Meeting a Greasy, Acid-Edged Helix: A Minibinder for a Bacterial Response Regulator

How does a small protein hold on to a helix that is greasy along one face and acidic at its edges? Oily side chains can cover the greasy part, but each acid wants a positive charge or a hydrogen bond, and a binder must serve both needs at once. The target here is a response regulator from Alphaproteobacteria, possibly one domain of it; such proteins relay signals inside bacterial cells. The structures and the verdicts below all come from computation, not from measurement, so whether any of these designs really binds is unknown.

The target chain reads: MKFYLVDDDSNFVDVMTVLLEAAGHTVFADIAALPAISRIITKRPDCIITDMMMSEMNGLELCAELRTRDELKRAVIIMVSAKIDAHWHGRAKEAGADGYIEKPLNVETFVADVEKIIAGASRDGSDTPAAPEPSLPGRR

The starting binder, a minibinder of 63 residues, reads: PSAAALRRLRRRMYANPILMGVMEEIRRELDANPGLSEADKRRIMRRRYPAVFAIVYPEEAAQ

Predicted starting complex, target first:
Amino acid sequence: MKFYLVDDDSNFVDVMTVLLEAAGHTVFADIAALPAISRIITKRPDCIITDMMMSEMNGLELCAELRTRDELKRAVIIMVSAKIDAHWHGRAKEAGADGYIEKPLNVETFVADVEKIIAGASRDGSDTPAAPEPSLPGRR
Amino acid sequence: PSAAALRRLRRRMYANPILMGVMEEIRRELDANPGLSEADKRRIMRRRYPAVFAIVYPEEAAQ
């Protein structure tokens, strides 16, 4: 898959890049949100991973901006942050994020957590419950 | 990814203080057991830390 990373800490960008590329993904990155917008629209990534707390334009503002773009309506957006309480998880969801990963990153689970969020996102308009396809025994 | 691609990522890991800190902590944990050979440590790392293992041992991970 194609990823676009936005985080003003180049060390975290590099951590995520190494982990995702080692798993066979393609990765693009920026260290600032505002210049990233046109590049993200041009690259059409499958997933955008953004830090929440950035100067000038934060990740909540970036997520909301990207969600106004029809070109990116199928893109999964994941927020990454050291903020751990339910308030910030709720803010991310309201801005249009599909998932939230807490810092510090767990090197062993990060890629799996990202892939799980992507698999669970209903970007094709399907909201498949854990239950049925229509037929007996009534499961999908 | 290829072994060559994984070797490039290993060099990036060694240059990154966050990833090096993770790798050093794993190494310290393994070295705290004096009965383990280096081959034993690689085997345990492969089982318990597969993401780090793939980068540290690119030839073994690429097979």
């Amino acid at each position: 898959m194609k990823f676009y990373l936005v985080d003003d800490d180049s060390n975290f960008v590099d951590v995520m890049t190494v982990l995702l590329e080692a798993a066979g993904h393609t990765v693009f990155a920026d260290i600032a949100a505002l210049p990233a917008i046109s590049r993200i629209i041009t690259k059409r990534p499958d997933c955008i991973i953004t830090d929440m707390m950035m100067s000038e334009m934060n990740g909540l503002e970036l997520c909301a901006e990207l969600r106004t773009r029809d070109e990116l309506k199928r893109a999964v957006i994941i927020m990454v942050s050291a903020k751990i309480d339910a308030h910030w998880h709720g803010r991310a969801k309201e801005a249009g994020a599909d998932g939230y990963i807490e810092k510090p990153l767990n090197v062993e689970t990060f890629v799996a957590d990202v892939e799980k969020i992507i698999a669970g996102a209903s970007r094709d308009g399907s909201d498949t419950p854990a239950a049925p396809e229509p037929s007996l025994p009534g499961r999908r | 990814p290829s072994a060559a691609a994984l070797r490039r990522l290993r060099r990036r890991m060694y240059a990154n203080p966050i990833l090096m800190g993770v790798m050093e902590e794993i190494r310290r944990e393994l070295d705290a057991n004096p009965g383990l050979s280096e081959a034993d440590k690689r085997r345990i790392m492969r089982r318990r830390y597969p993401a780090v293992f793939a980068i540290v041992y690119p030839e073994e991970a690429a097979q």

The site on the target is mostly helical. Phe12, Val15, Val18, Leu19 and Ala22 offer hydrophobic surface, while Asn11, Asp14, Thr17 and Glu21 add polar or charged groups. Gly24, Val107 and Glu108 lie in nearby loops. Each round below substitutes one or more binder residues in the best design so far, and a variant replaces that design only if it is predicted to be better.

Arg48 sits in the binder's third helix and makes only marginal contact with the target's Glu108. What happens with R48K, which keeps the positive charge on a different side chain? The substitution is computed to be favorable, and Lys48 is carried forward. The new side chain has no lasting contact with the target, so the contacts do not explain the gain.

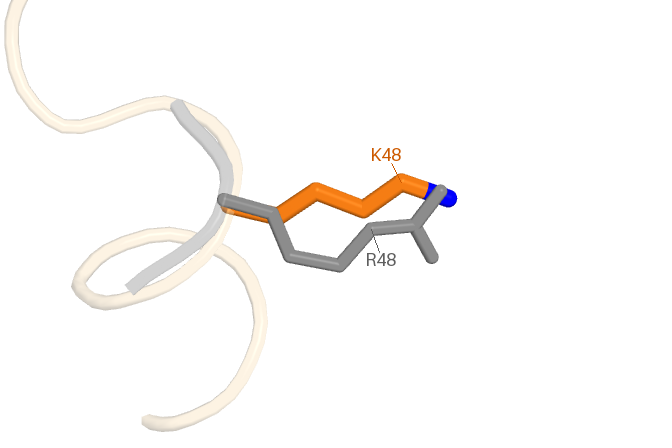
Close-up of R48K, with the old side chain gray and the new one orange; target residues would be blue, but none is close enough to be drawn. These views use one predicted model apiece and draw its polar contacts as dashes; the text goes by what most predictions agree on, which may be fewer bonds.

Ile18, in the binder's second helix, lies against the target's Asn11, Phe12 and Val15. How does the complex respond to I18T, which puts a smaller, more polar side chain there? Predicted affinity is far lower, and the best design so far keeps Ile18. The model no longer places the binder with confidence, so no new contacts can be read. A likely reason is that threonine offers less hydrophobic surface to Phe12 and Val15.

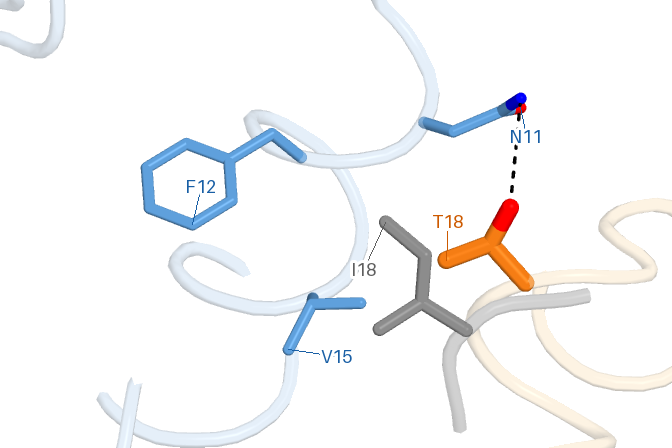
Close-up of I18T, with the target's Asn11, Phe12 and Val15.

The next round combines L6Y/R12Q/L19F. In the best design so far, Leu6 rests on the target's Ala22, Arg12 forms salt bridges with Asp14 and Glu21, and Leu19 covers Val15 and Val18. Can a tyrosine, an uncharged glutamine and a phenylalanine take over these jobs? The variant is predicted to bind much worse and is set aside. Tyr6 still covers Ala22 and adds a hydrogen bond to its backbone, but Gln12 only lies against Val18, and Phe19 has just a slight contact with Val15. Met13 picks up Asp14, Val15 and Val18, while Pro1 loses Gly24 and Ile55 loses Ala22. Losing the positive charge beside two acids probably hurts, though the round cannot separate the three substitutions.

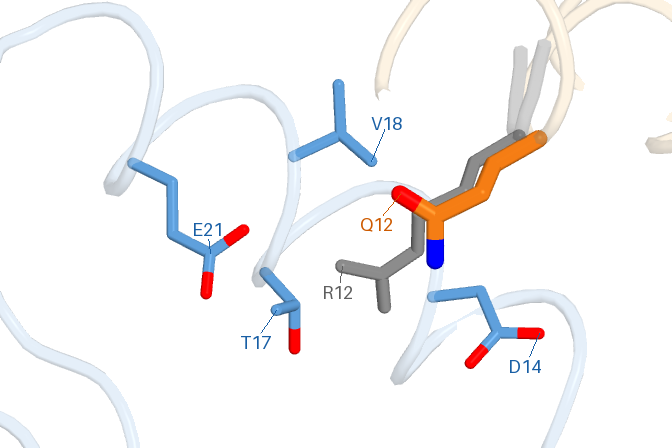
Close-up of R12Q, with the target's Asp14, Thr17, Val18 and Glu21.

What if the same helix face gets L9F/R12T/L19I instead? Leu9 lies against the target's Val18, Glu21 and Ala22; Arg12 holds its salt bridges to Asp14 and Glu21; Leu19 covers Val15 and Val18. By the computed score the variant is far inferior, and none of it is kept. With no trustworthy placement of the binder, the new contacts stay unknown. Threonine cannot supply the charge of Arg12, which may contribute, but the shares of L9F and L19I remain open.

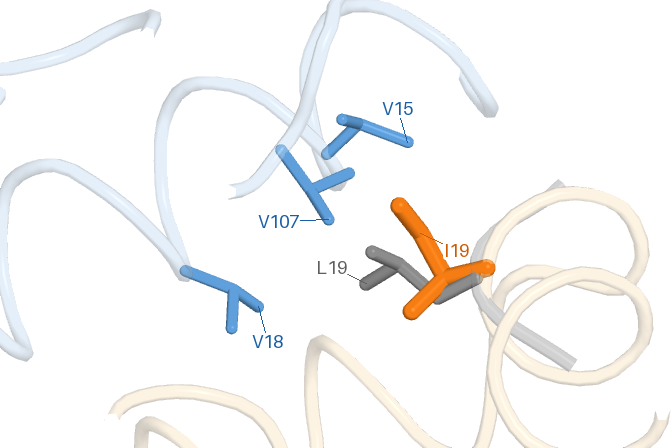
Close-up of L19I, laid onto the earlier design's pose, with the target's Val15, Val18 and Val107.

R12A/N16W/Y49N touches three separate spots. Arg12 is again the salt-bridge partner of the target's Asp14 and Glu21, the side chain of Asn16 hydrogen-bonds to the backbone of Asn11, and Tyr49 lies against Glu108. Does the complex survive the exchange? It is predicted to be strongly destabilized, and all three original residues stay. The binder's position is again uncertain in the model. Alanine has no charge to offer the two acids, a plausible part of the loss, but the combination hides how much each substitution matters.

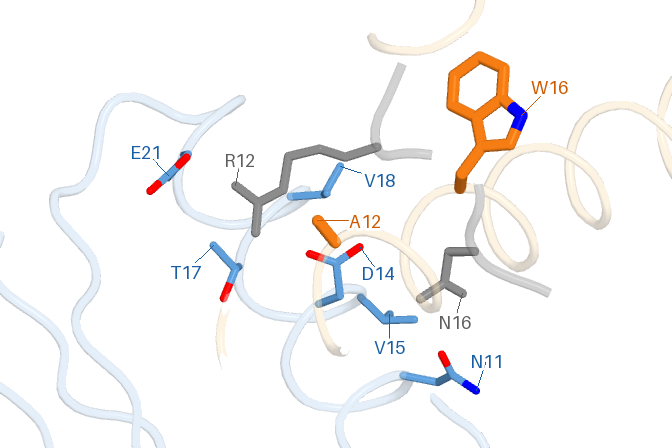
Close-up of R12A and N16W, laid onto the earlier design's pose, with the target's Asn11, Asp14, Val15, Thr17, Val18 and Glu21.

Ala51, in the binder's fourth helix, hydrogen-bonds to the target's Glu108 through its backbone and also lies against that residue. What does A51T do, given that it adds a small side chain with a hydroxyl group? It is computed to be favorable, and Thr51 joins Lys48 in the best design so far. The backbone hydrogen bond and the packing remain, and the threonine side chain adds a hydrogen bond of its own to Glu108. Ile18 gives up its contact with Phe12. The extra polar contact with an acid is the likely source of the gain.

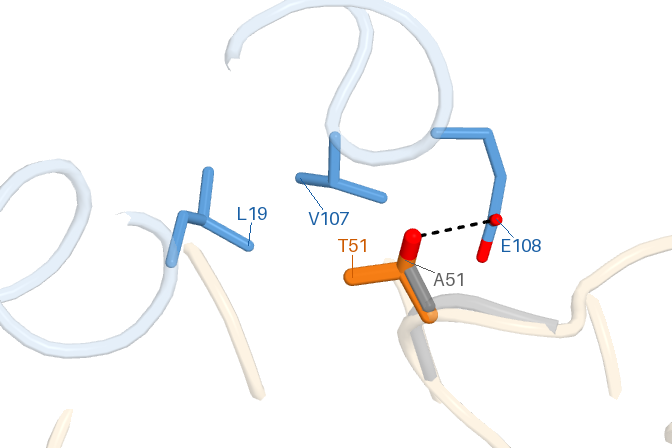
Close-up of A51T, with the target's Leu19, Val107 and Glu108.

Leu6 comes up again, this time alone, as L6R. The leucine covers the target's Ala22; can a long, charged arginine do as well? Predicted affinity is lower, and Leu6 stays. Arg6 keeps only a faint contact with Ala22, and Pro1 loses Gly24. Arg12 gains packing on Val18 and Asn16 gains a hydrogen bond to Asp14, yet these do not make up the difference. Arginine's charge probably suits the small, nonpolar Ala22 poorly.

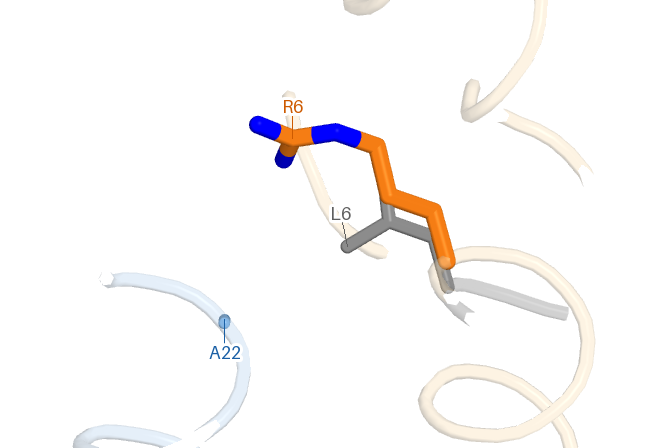
Close-up of L6R, with the target's Ala22.

Now consider M23L/E24A/R27E, three substitutions in the second helix at positions with no lasting contact with the target. Can changes there matter at all? The trio is predicted to stabilize the complex, and Leu23, Ala24 and Glu27 are all carried forward. None of the new residues settles against the target either. The one recorded change at the interface is that Arg12 now also packs on Val18, which hardly accounts for the result. Nor can the gain be assigned to any one of the three.

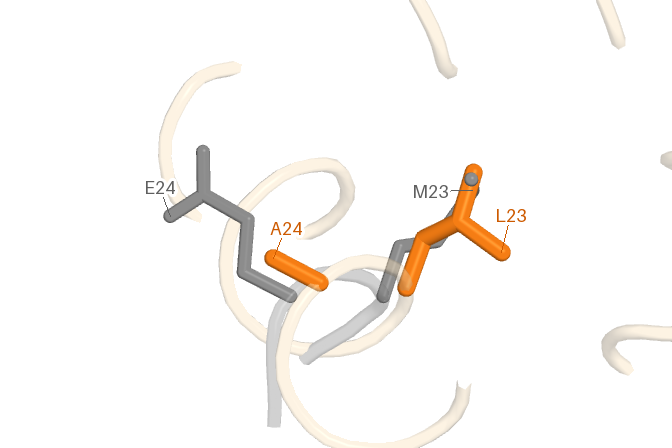
Close-up of M23L and E24A, with no target residue close enough to be drawn.

Val52, in the fourth helix, contributes a hydrogen bond from its backbone to the target's Glu108. Since the backbone makes that bond, is the side chain free to change, as in V52R? The variant is far inferior by the computed score, and Val52 stays. The binder is no longer placed with confidence, so the fate of the hydrogen bond cannot be read. Arginine is much larger than valine and charged, and this position may have no room for it.

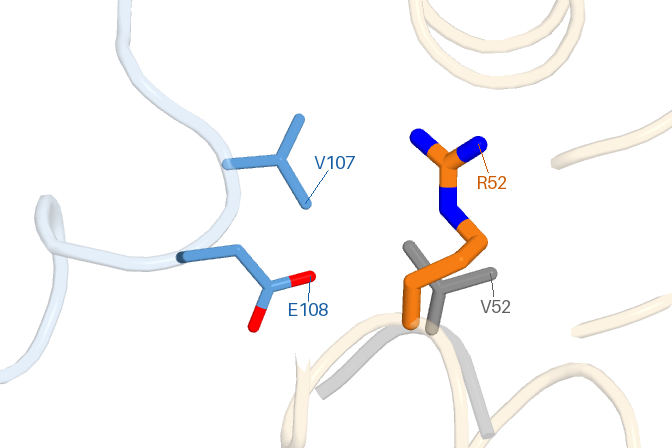
Close-up of V52R, with the target's Val107 and Glu108.

Met20 lies in the second helix without any steady contact with the target. Does M20R, which trades an oily side chain for a charged one, change the picture? Hardly: the prediction is about level with the best design so far, which keeps Met20. Arg20 finds no lasting partner on the target, which fits the flat result.

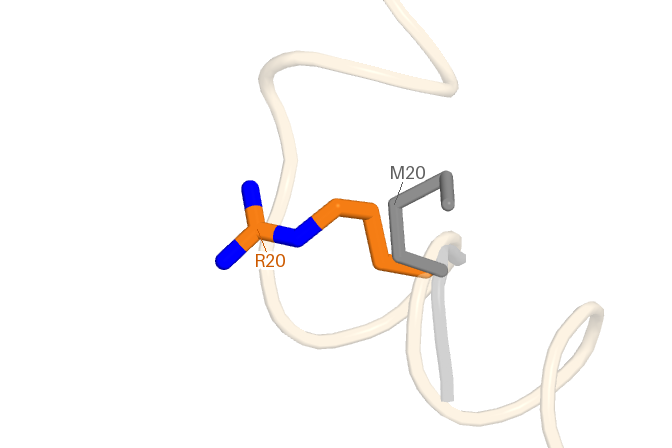
Close-up of M20R, with no target residue close enough to be drawn.

A5T/A15R/S37G changes two positions in the first helix and one in a loop, none of them in steady contact with the target. Is this as harmless as it sounds? Predicted affinity is far lower, and the variant is dropped. The substituted residues still make no lasting contact. Elsewhere, Asn16 gains a hydrogen bond to Asp14, Leu19 reaches Val107 and Pro50 lies against Glu108, while Thr51 stops packing on Glu108. Those shifts do not explain so large a loss. One possibility is that the much bulkier, charged Arg15 disturbs the binder itself, but the round does not isolate it.

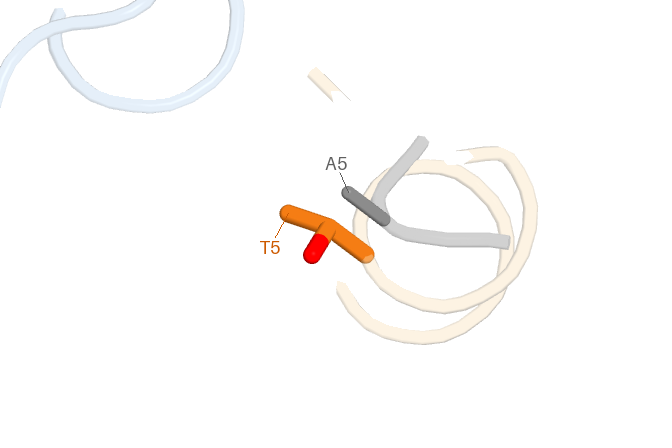
Close-up of A5T, with no target residue close enough to be drawn.

Ala3 is near the start of the first helix and has no steady contact with the target. Does the larger, oilier side chain of A3L find something to hold? The score stays about where it was, and Ala3 is retained. Leu3 gains no lasting contact, so there is little reason to expect a change.

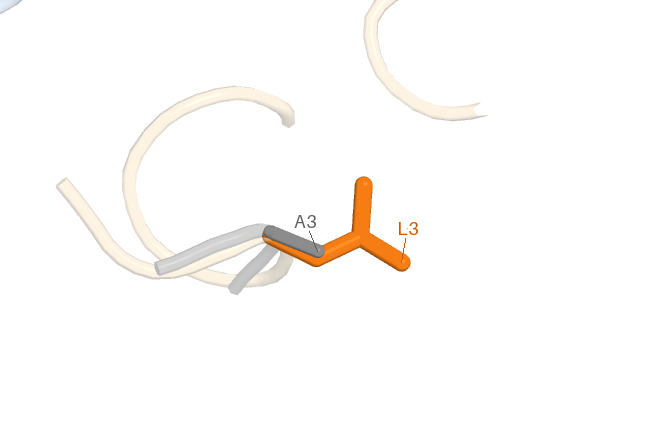
Close-up of A3L, with no target residue close enough to be drawn.

Leu9 lies against the target's Val18, Glu21 and Ala22. How much of that side chain is needed, if L9A trims it back to a single methyl group? The substitution is computed to be strongly unfavorable, and Leu9 stays. Ala9 keeps only faint contacts with Val18 and Ala22 and loses Glu21. The simplest reading is that alanine is too small to cover the surface that leucine covers. Here the substitution stands alone, so the loss belongs to it.

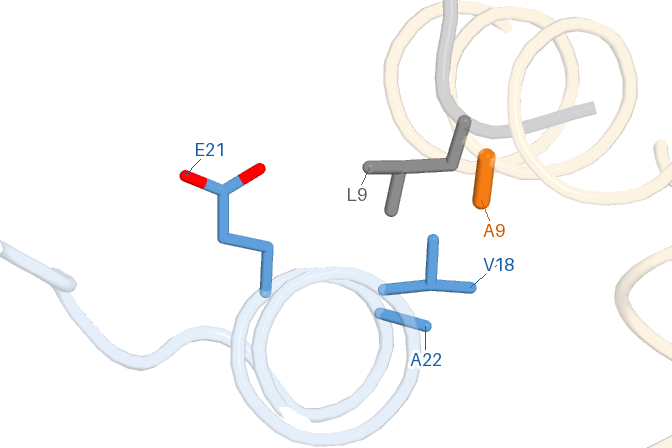
Close-up of L9A, with the target's Val18, Glu21 and Ala22.

N16L/I18T/Y49N brings back two substitutions already met and adds a new one. The side chain of Asn16 hydrogen-bonds to the backbone of the target's Asn11, Ile18 packs on Asn11 and Val15, and Tyr49 covers Glu108. What does the combination do? It is predicted to bind much worse, and the original three remain. The model gives no reliable placement. I18T has the same large effect by itself, so it may account for much of this loss; leucine's inability to replace the hydrogen bond of Asn16 may add to it.

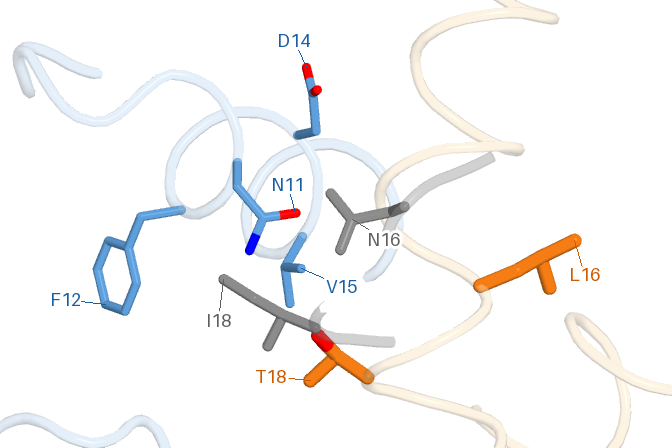
Close-up of N16L and I18T, with the target's Asn11, Phe12, Asp14 and Val15.

R12T/L19F/I55V returns to the first two helices and adds the fourth. Arg12 forms salt bridges with the target's Asp14 and Glu21 and packs on Val18, Leu19 covers Val15 and Val18, and Ile55 lies against Ala22. Will the binder stay in place? It shifts, and the complex is predicted to be strongly destabilized, so nothing is carried forward. Thr12 and Val55 have no steady contact, and Phe19 only grazes Val15. Pro1 loses Ala22 and Gly24, Leu6 loses Ala22, and Met13 gains Val18. The missing charge at position 12 is again a probable factor, not an isolated one.

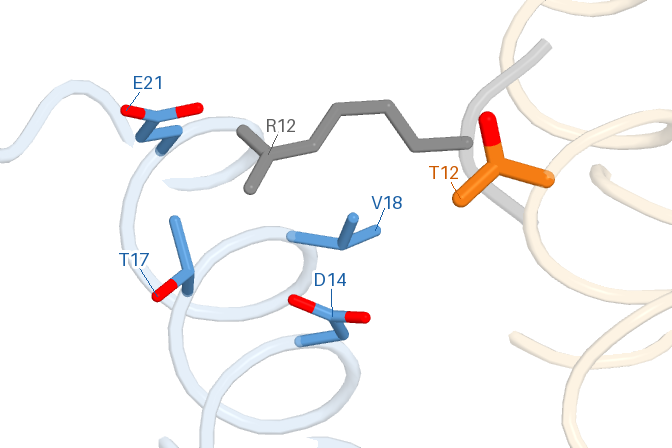
Close-up of R12T, with the target's Asp14, Thr17, Val18 and Glu21.

Ile44, in the third helix, has no lasting contact with the target. Does I44V, which removes a little bulk but stays hydrophobic, make a difference? The prediction is essentially unchanged, and Ile44 is kept. Val44 does not reach the target either, although Arg12 gains packing on Thr17. So mild a change, away from the interface, plausibly costs little.

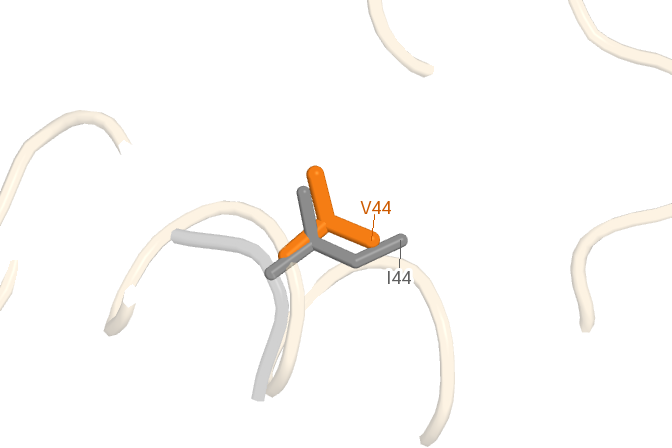
Close-up of I44V, with no target residue close enough to be drawn.

Met13, in the first helix, has no steady contact in the best design so far. Does the aromatic ring of M13F earn a place at the interface? By the score the two are nearly equal, and Met13 stays. Phe13 makes a slight contact with the target's Val18, while Arg12 loses its own packing there. One small contact replacing another would fit the even result.

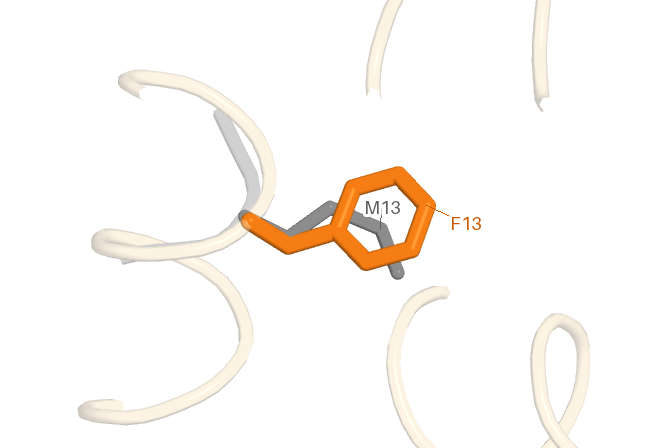
Close-up of M13F, with no target residue close enough to be drawn.

M20F/L23M/A24E works on the second helix, at positions without steady contact with the target. It puts phenylalanine at 20 and returns 23 and 24 to their starting residues, leaving Glu27 in place. What does that do? The variant is predicted to bind worse, and Met20, Leu23 and Ala24 stay. None of the new side chains holds on to the target, and Asn16 even gains a hydrogen bond to Asp14. The contacts therefore leave the loss unexplained, and the round cannot say which substitution causes it.

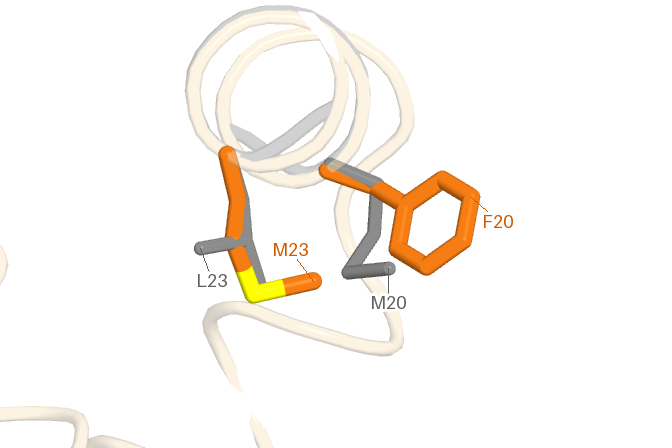
Close-up of M20F and L23M, with no target residue close enough to be drawn.

The overall best design therefore carries R48K, A51T and M23L/E24A/R27E, and it is predicted to bind far better than the starting design. Its sequence is: PSAAALRRLRRRMYANPILMGVLAEIERELDANPGLSEADKRRIMRRKYPTVFAIVYPEEAAQ

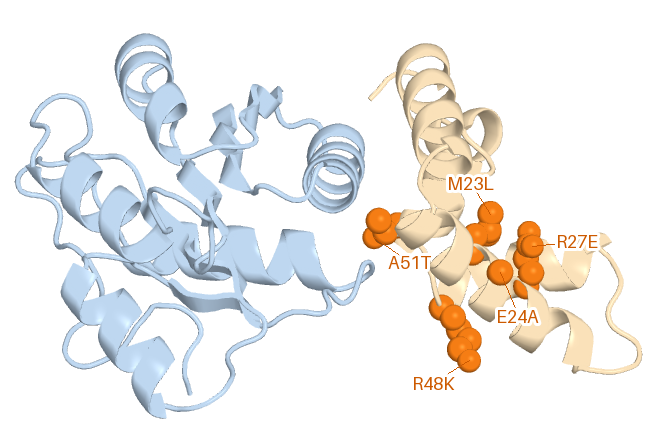
The whole final complex, with the target pale blue, the binder pale orange, and the side chains that differ from the start shown as orange spheres.

What does this target want from a binder? The predictions favor well-fitted hydrophobic side chains along its helix. Leu9 has the clearest case, since alanine alone costs a great deal, and Ile18 is similar, since threonine alone does too. Leu6 belongs over Ala22, where arginine is worse. Leu19 and Ile55 also look worth keeping, but their replacements were only tested in combinations, so their own weight is uncertain.

Between the acids Asp14 and Glu21, the predictions favor a positive charge. Glutamine, alanine and threonine at position 12 all appear in much worse variants, and always with other substitutions, so Arg12 is strongly suspected to matter rather than shown to. The same caution covers Asn16, which hydrogen-bonds to the backbone of Asn11, and Tyr49, which covers Glu108.

At Glu108, a small side chain that can hydrogen-bond suits position 51, as threonine shows. At the neighboring position 52, valine is favored and arginine is best avoided, even though the recorded hydrogen bond comes from the backbone.

Away from the contacts, results vary. Single substitutions at positions 3, 13, 20 and 44 change little, R48K helps, and the trio at 23, 24 and 27 helps as a group, yet the trio at 5, 15 and 37 is strongly unfavorable. A position that does not touch the target is not automatically free to change. What the predictions advise against is trimming or polarizing the hydrophobic contacts, giving up the charge at position 12 without a replacement, and crediting one substitution with the result of several.